Designing a nanobody against a Methanocorpusculum HNH domain-containing protein

The target, an HNH domain-containing protein from Methanocorpusculum (possibly one domain of it): MVFTEDVVKNAFDRVNGYCQVCGKKLVYANRGSVQGRGGWDARHIKPVIEGGKDEVRNCMIVCMGCFDKPAPVRSENPPPARPEGLHFGERRK

The starting nanobody and first baseline, numbered sequentially along the chain: QLQLVESGGGLVQPGGSLRLSCEASGFTLSYYTGGWYRQAPGKQRELVAFITFTGFTNYADSVKGRFTISRDNAKNTVYLQMNSLRPEDTAIYYCAAYRLRGGRVESYWGKGTPVTVSS

Predicted complex (target, then binder):
């Protein structure tokens, strides 16, 4: 499953051509370009293997610099993704 | 346990204002891009605004000049100030947090807070 060109174009326009990680201005024609100014690519916000769809709302636009930066996170494991509905935990009476 | 909890929605008259809050628990929001999405009845969920971990902000054209996204990392919270509200802003508003970590997207979503703009 890959994003169609229409989905990617729409997603790029919805973020006004800015990287969703760092805010760098991107150049639409430079998708996948490491050497060009404003190179970028698209990623699924929810991975396809986990049921993510090839839709604009699931398309994250990210500059190539953000892909290439190592982000060594050693102690902060991703916590269990369980949005527990104990929404009455404290603001009750 | 890891969650985003939206608050501040409700019923408001056209031209009015609301401030939405999105508080993260169980993880540190300051490392993430915070985003607000909305879904009107019968429509697809759409991006309204995002704020990067560096504080860069961006808005959908339909809300520019009326909405302001902000973050308070000390309170682990992202806000959406909505001014000059219109009936077409009626939707369920969802908070999201996402980042790129080791080439993978790591993301969380709130359950949504309804906003109704009607006289």
């Amino acid at each position: 499953m890959v994003f169609t060109e229409d989905v990617v174009k729409n997603a790029f326009d919805r973020v006004n051509g800015y990287c969703q990680v760092c805010g760098k201005k991107l150049v639409y024609a430079n998708r996948g370009s490491v050497q060009g100014r404003g190179g970028w690519d698209a990623r699924h916000i929810k991975p396809v293997i986990e049921g993510g769809k090839d839709e604009v709302r699931n398309c994250m636009i990210v500059c190539m610099g953000c892909f290439d930066k190592p982000a060594p996170v050693r102690s902060e494991n991703p916590p269990p993704a369980r949005p527990e509905g104990l929404h009455f935990g404290e603001r009750r009476k | 346990q890891l969650q985003l909890v939206e608050s501040g929605g409700g019923l408001v008259q056209p031209g009015g204002s609301l401030r939405l809050s999105c508080e993260a628990s169980g993880f540190t929001l300051s490392y993430y891009t915070g985003g607000w999405y909305r879904q009107a009845p019968g429509k697809q969920r759409e991006l309204v605004a995002f704020i990067t971990f560096t504080g860069f902000t961006n808005y959908a054209d339909s809300v520019k000049g009326r909405f302001t996204i902000s973050r308070d990392n000390a309170k682990n919270t992202v806000y959406l100030q909505m001014n000059s509200l219109r009936p077409e802003d009626t939707a369920i508003y969802y908070c999201a947090a996402y980042r790129l970590r080791g080439g993978r997207v790591e993301s969380y979503w709130g359950k949504g807070t309804p906003v109704t703009v009607s006289s």

All structures and binding effects described here are computed predictions, not experimental measurements.

Problem: Do F56→V, Y98→F and S107→K make the nanobody a weaker binder?

Solution: Yes, far weaker by prediction, and the baseline stays. In the baseline, binder F56 lies against target Y18 and G23, Y98 hydrogen-bonds to target Q20 and touches M60, and S107 grazes target I45. The variant cannot be placed reliably. Losing the ring at 56 may remove useful packing, but no mutation is tested alone.

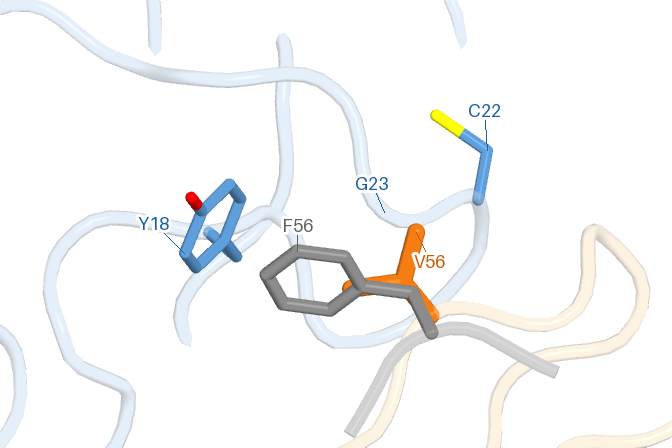
F56→V near target Y18, C22 and G23, with the old side chain gray, the new one orange and target residues blue. Each close-up shows one of several predicted models, with close polar atoms joined by dashes; the text goes by what most predictions agree on, which may be fewer bonds.

Problem: Is binding worse or better with F50→W, T52→I, G103→Q and E106→S?

Solution: Worse, the model predicts, so these are dropped. Binder F50 normally covers target V15 and Q20, and T52 meets target V21 and C22, while the other two contribute little contact. Larger side chains may crowd this patch, though the new binding geometry is too uncertain to tell.

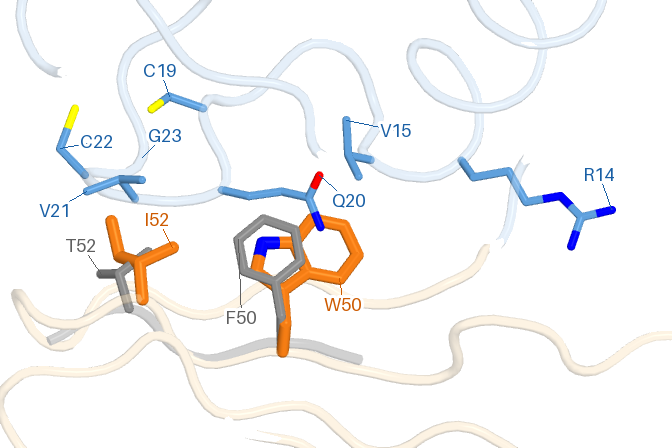
F50→W and T52→I laid onto the baseline pose, beside target V15, Q20, V21 and C22.

Problem: Does the design with T54→L, V105→F and E106→W hold the target more tightly?

Solution: Seemingly not; its predicted grip loosens greatly. Of the three original residues, only binder V105 is well engaged, against target I45 and M60. Phenylalanine may be too large there, but no dependable complex emerges to confirm it.

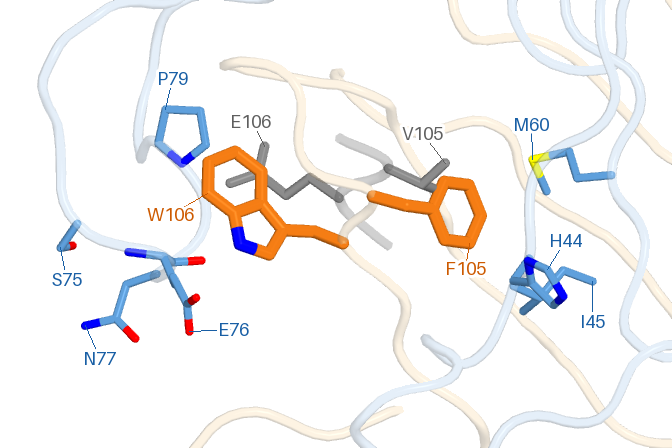
V105→F and E106→W with target H44, I45, M60 and E76.

Problem: Might T33→N, T52→I, Y59→H and L100→F weaken binding?

Solution: Yes, predicted binding is much weaker, with no clear docking position. In the baseline, binder T33 hydrogen-bonds to the backbone of target Q20, and the Y59 backbone to target N16. Binder T52 rests on target V21 and C22, and L100 on target C66 and F67. With four contacting residues changed, the cause stays open.

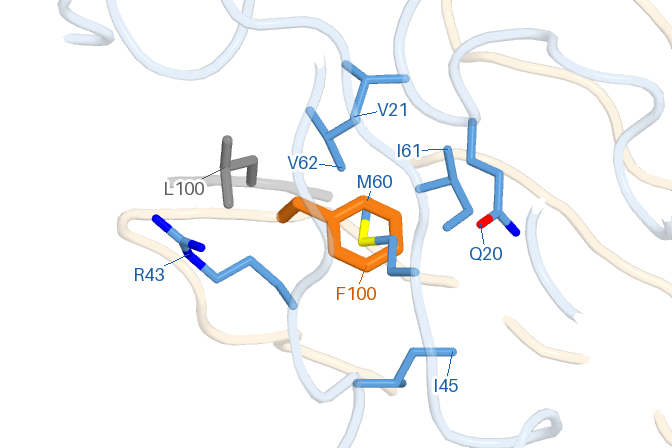
L100→F laid onto the baseline pose, near target V21, M60 and V62.

Problem: Is binding worse or better with R101→T and Y108→F?

Solution: Neither; the prediction is about unchanged, and the baseline stays. The pose shifts, and binder residue 101 trades a faint touch on target E76 and N77 for one on A71. Binder residue 108 has no lasting contact either way, so little seems at stake.

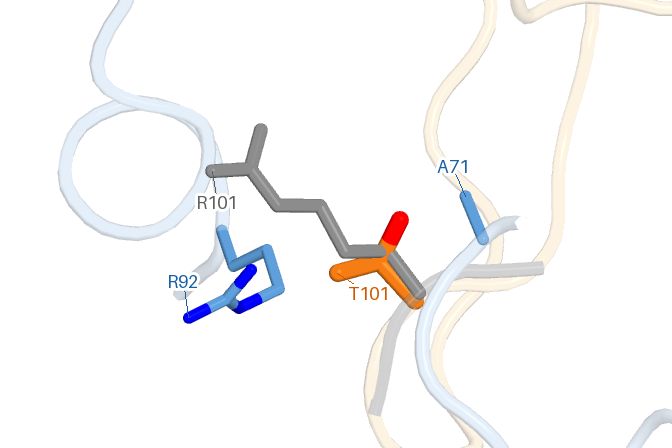
R101→T near target A71 and R92, with the old binder laid onto the new pose.

Problem: Do T52→F, F56→H, N58→W and E106→W tighten the hold on the target?

Solution: Seemingly not; the modelled hold is far looser and the placement unreliable. Baseline N58 hydrogen-bonds to target N16 and the V15 backbone, a pairing that suits a small amide and that tryptophan is unlikely to reproduce. The packing of binder T52 and F56 may suffer too.

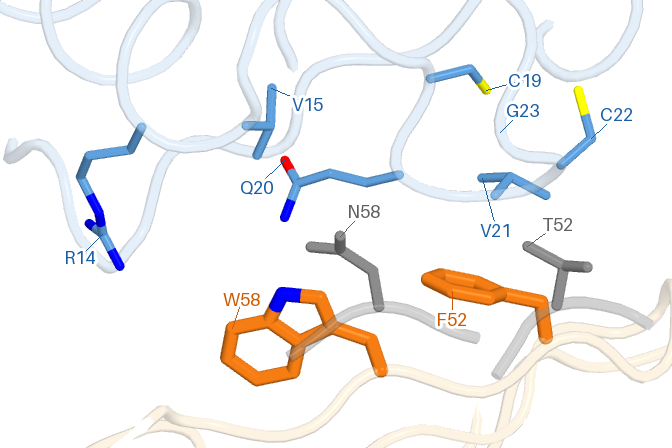
T52→F and N58→W with target R14, V15, V21 and C22.

Problem: Would Y31→R, F53→Y, L100→I and S107→A make this a weaker binder?

Solution: Not weaker; predicted stronger, in fact, and this becomes the baseline. In a shifted pose, binder Y53 keeps target V21 and adds C22. Binder I100 keeps target F67 and exchanges C66 for M60 and V62, a nonpolar patch that plausibly suits its branched shape. Binder R31 has no steady partner and A107 only brushes target I45, so the added packing is the likelier explanation.

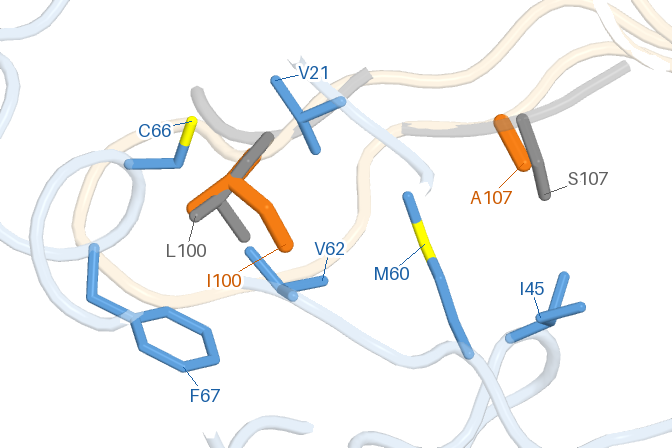
L100→I and S107→A with target I45, M60, V62, C66 and F67.

Problem: Is binding worse or better with T28→I, G55→D and R104→S?

Solution: Better, as computed, and all three carry forward. Where binder T28 skimmed target N77, I28 lies against P78 and P79, whose proline rings offer nonpolar surface. Binder positions 55 and 104 remain without steady contacts. The pose also moves, settling binder T54 onto target C22 and parting binder R45 from the similarly charged target R57. Any of these could help.

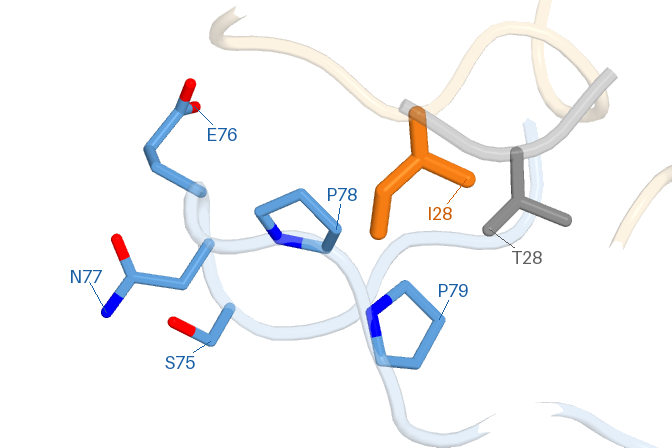
T28→I beside target N77, P78 and P79.

Problem: Does the R31→Y design hold on more tightly?

Solution: Seemingly not; its predicted grip stays similar, and R31 is kept. In the current baseline, binder R31 leans on target R74 and hydrogen-bonds to its backbone. Tyrosine rests on target V73 instead as the pose adjusts, apparently an even trade.

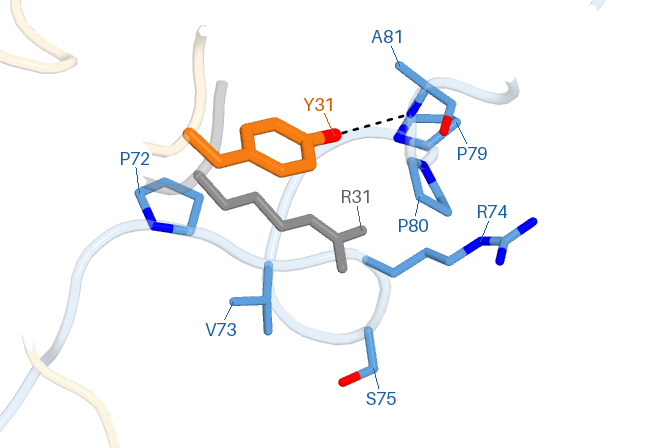
R31→Y beside target P72, V73 and R74.

Problem: Do T54→Y, D55→I and F56→N weaken the binder?

Solution: Yes, the prediction is far weaker, with no trustworthy pose. Baseline T54 touches target C22 and hydrogen-bonds to its backbone, F56 covers target Y18 and G23, and D55 has no steady partner. Tyrosine may not fit threonine's place, and asparagine lacks phenylalanine's broad nonpolar face.

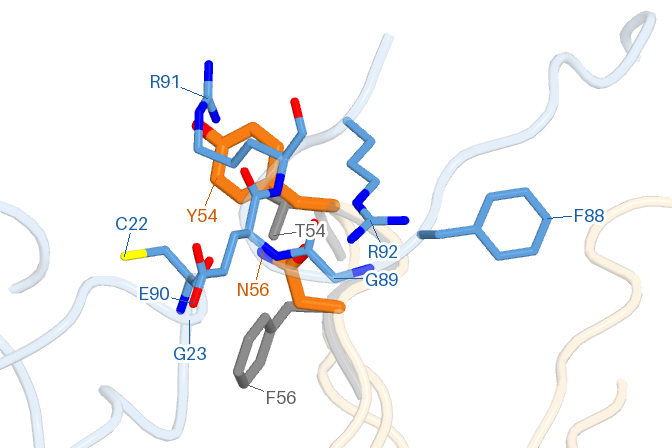
F56→N and T54→Y laid onto the baseline pose, with target C22, G23 and F88.

Problem: Is binding worse or better with F27→R?

Solution: Neither; modelled binding is much the same, so F27 stays. Neither side chain engages the target steadily. Binder R31 gains contact with target P72, and binder R101 with target A71, without evident benefit.

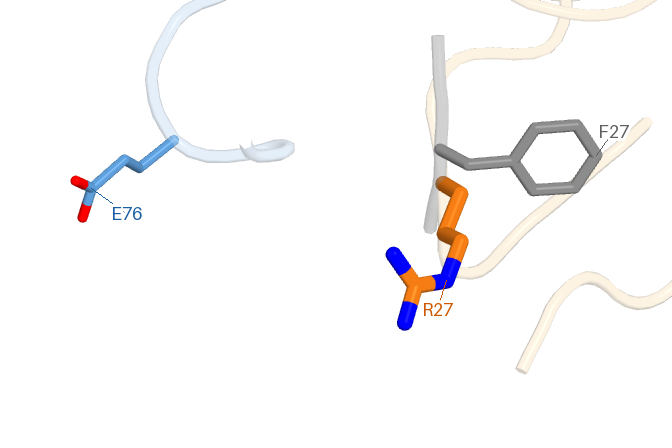
F27→R with target E76.

Problem: Does the design with N58→L, Y98→P, R99→L and G103→V grip more tightly?

Solution: Seemingly not; its computed grip loosens sharply, and its position becomes uncertain. Leucine cannot make the side-chain hydrogen bonds of binder N58 to target V15 and N16. Proline removes the ring that meets target Q20 and M60 and may distort CDR3. So may valine at 103, where the baseline backbone bonds to target R43. Binder R99 has no stable contact to lose.

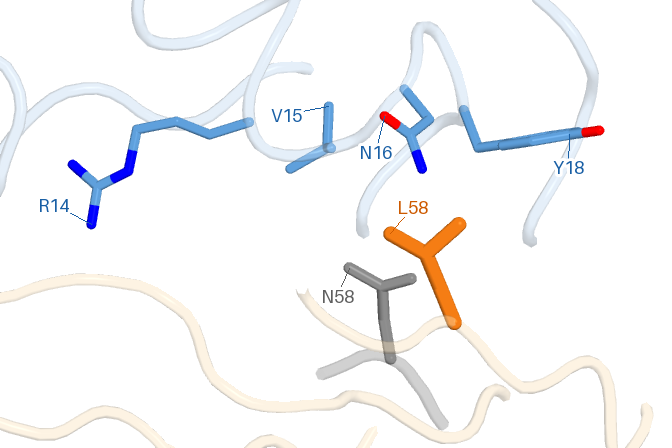
N58→L among target R14, V15, N16 and Y18.

Problem: Might I28→F, F50→Q and V105→L make a weaker binder?

Solution: Yes, much weaker in the model, which finds no convincing complex. All three alter packing residues: binder I28 on target P78 and P79, F50 on target V15 and Q20, and V105 on target I45 and M60. Added polarity at 50 or altered shape at the others could be responsible.

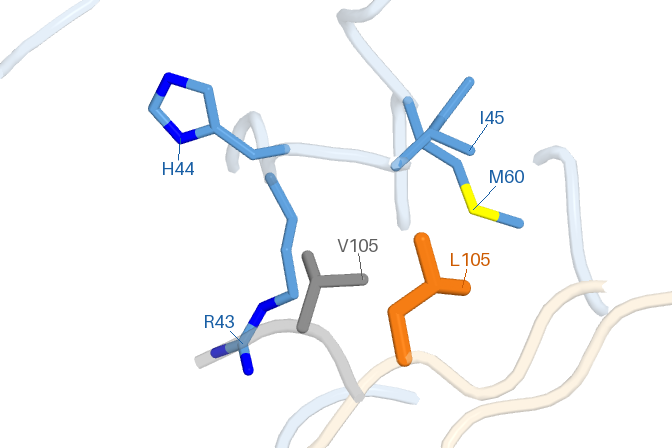
V105→L near target R43, H44, I45 and M60.

Problem: Is binding worse or better with R31→N and Y98→F?

Solution: Better, by prediction, giving a new baseline. Binder N31 preserves the packing and backbone hydrogen bond with target R74 and adds V73. Binder F98 gives up the hydrogen bond to target Q20 but stays on M60, so the hydroxyl appears dispensable. The pose shifts, and binder Y53 reaches target A71. Neither mutation can be credited alone.

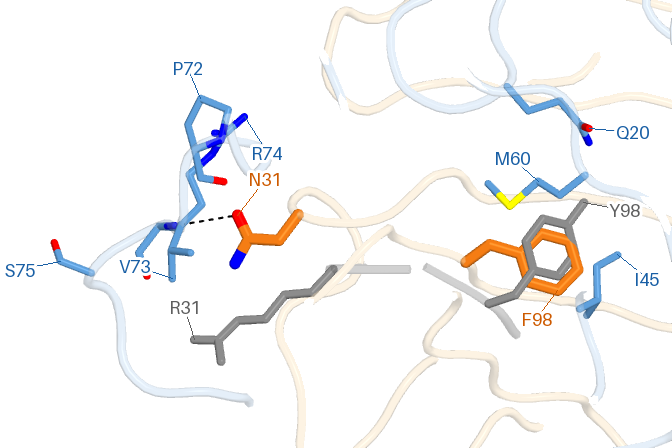
R31→N and Y98→F with target Q20, M60, V73 and R74.

Problem: Do G26→R, T52→V, Y53→V and I100→V give a tighter hold?

Solution: Seemingly not; the predicted hold loosens. Binder residue 26 loses its backbone hydrogen bond with target P79, and V53 scarcely reaches target V21, where tyrosine spanned V21, C22, A71 and P72. As the pose moves, binder T54 leaves target C22 and I28 leaves target E76. Binder V52 and V100 keep their contacts, the latter adding target V21 and M60, which points toward 26 and 53 as the trouble.

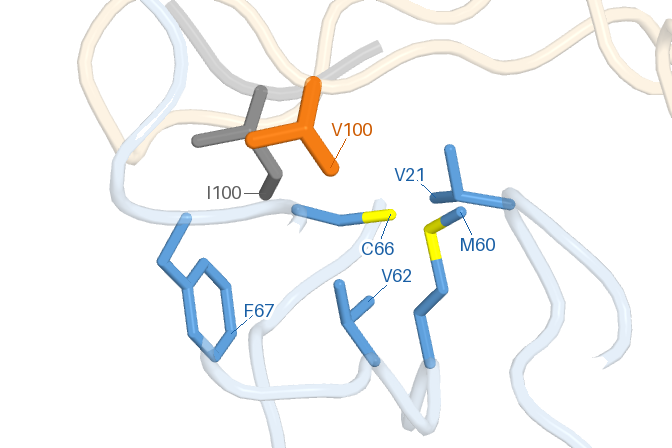
I100→V among target V21, M60, V62 and F67.

Problem: Would T52→R, T54→W and Y108→Q weaken binding?

Solution: Yes, severely in the prediction, leaving no reliable arrangement. Both binder threonines sit against target C22, with T54 bonded to its backbone, while Y108 makes no steady contact. Arginine and tryptophan probably need more room than this close approach allows.

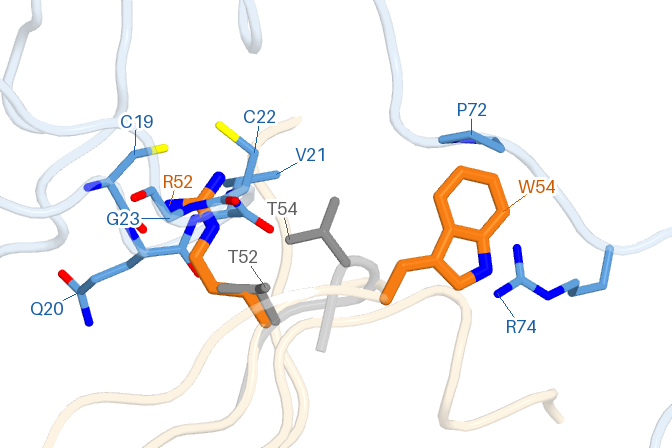
T52→R and T54→W laid onto the baseline pose, near target V21, C22 and G23.

Problem: Is binding worse or better with F98→L?

Solution: Better, the model predicts, and the mutation is kept. Binder F98 touches target M60, whereas L98, in a shifted pose, meets both I45 and M60. The gain belongs to this single mutation, perhaps because branched leucine fits these nonpolar side chains better than a flat ring does.

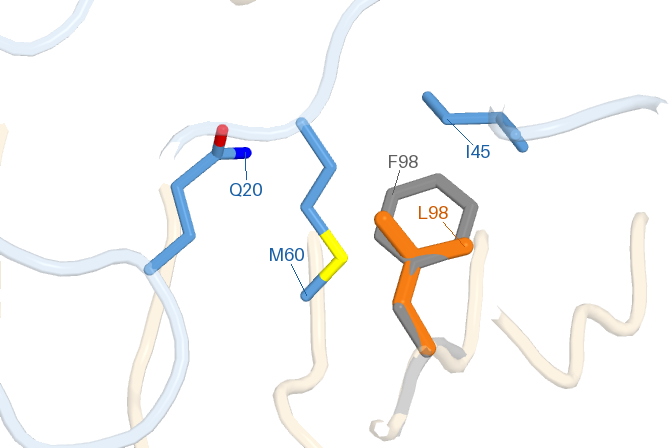
F98→L with target Q20, I45 and M60, with the old binder laid onto the new pose.

This design is the best overall, predicted to bind far better than the start and with a confidently modelled interface: QLQLVESGGGLVQPGGSLRLSCEASGFILSNYTGGWYRQAPGKQRELVAFITYTDFTNYADSVKGRFTISRDNAKNTVYLQMNSLRPEDTAIYYCAALRIRGGSVEAYWGKGTPVTVSS

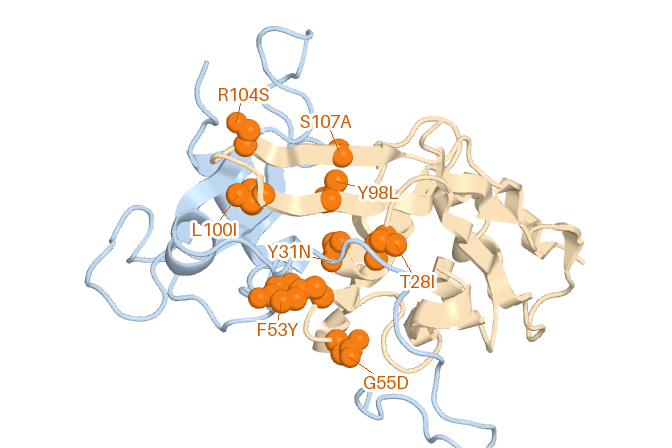
The whole final complex, with the target pale blue, the binder pale orange and side chains that differ from the start as orange spheres.

The predictions favor a binder that keeps close to the target stretch from V15 to G23. Aromatic rings at binder 50, 53 and 56 supply packing, and small T52 fits against target V21 and C22. Binder T33, T54 and N58 hydrogen-bond to the target backbone, while N58 and the Y59 backbone also bond to target N16.

On the nonpolar surface of target I45, M60, V62 and F67, they favor branched aliphatic side chains, namely binder L98, I100 and V105, with the G103 backbone bonding to target R43. In CDR1, nonpolar I28 meets target R74 and P78, and small polar S30 and N31 hydrogen-bond to target R74.

The predictions discourage bulky replacements at binder 52, 54 and 105, loss of the amide at 58, replacement of F50 or F56, and removal of the ring at 53. These cautions come from combined mutations, so each remains an inference.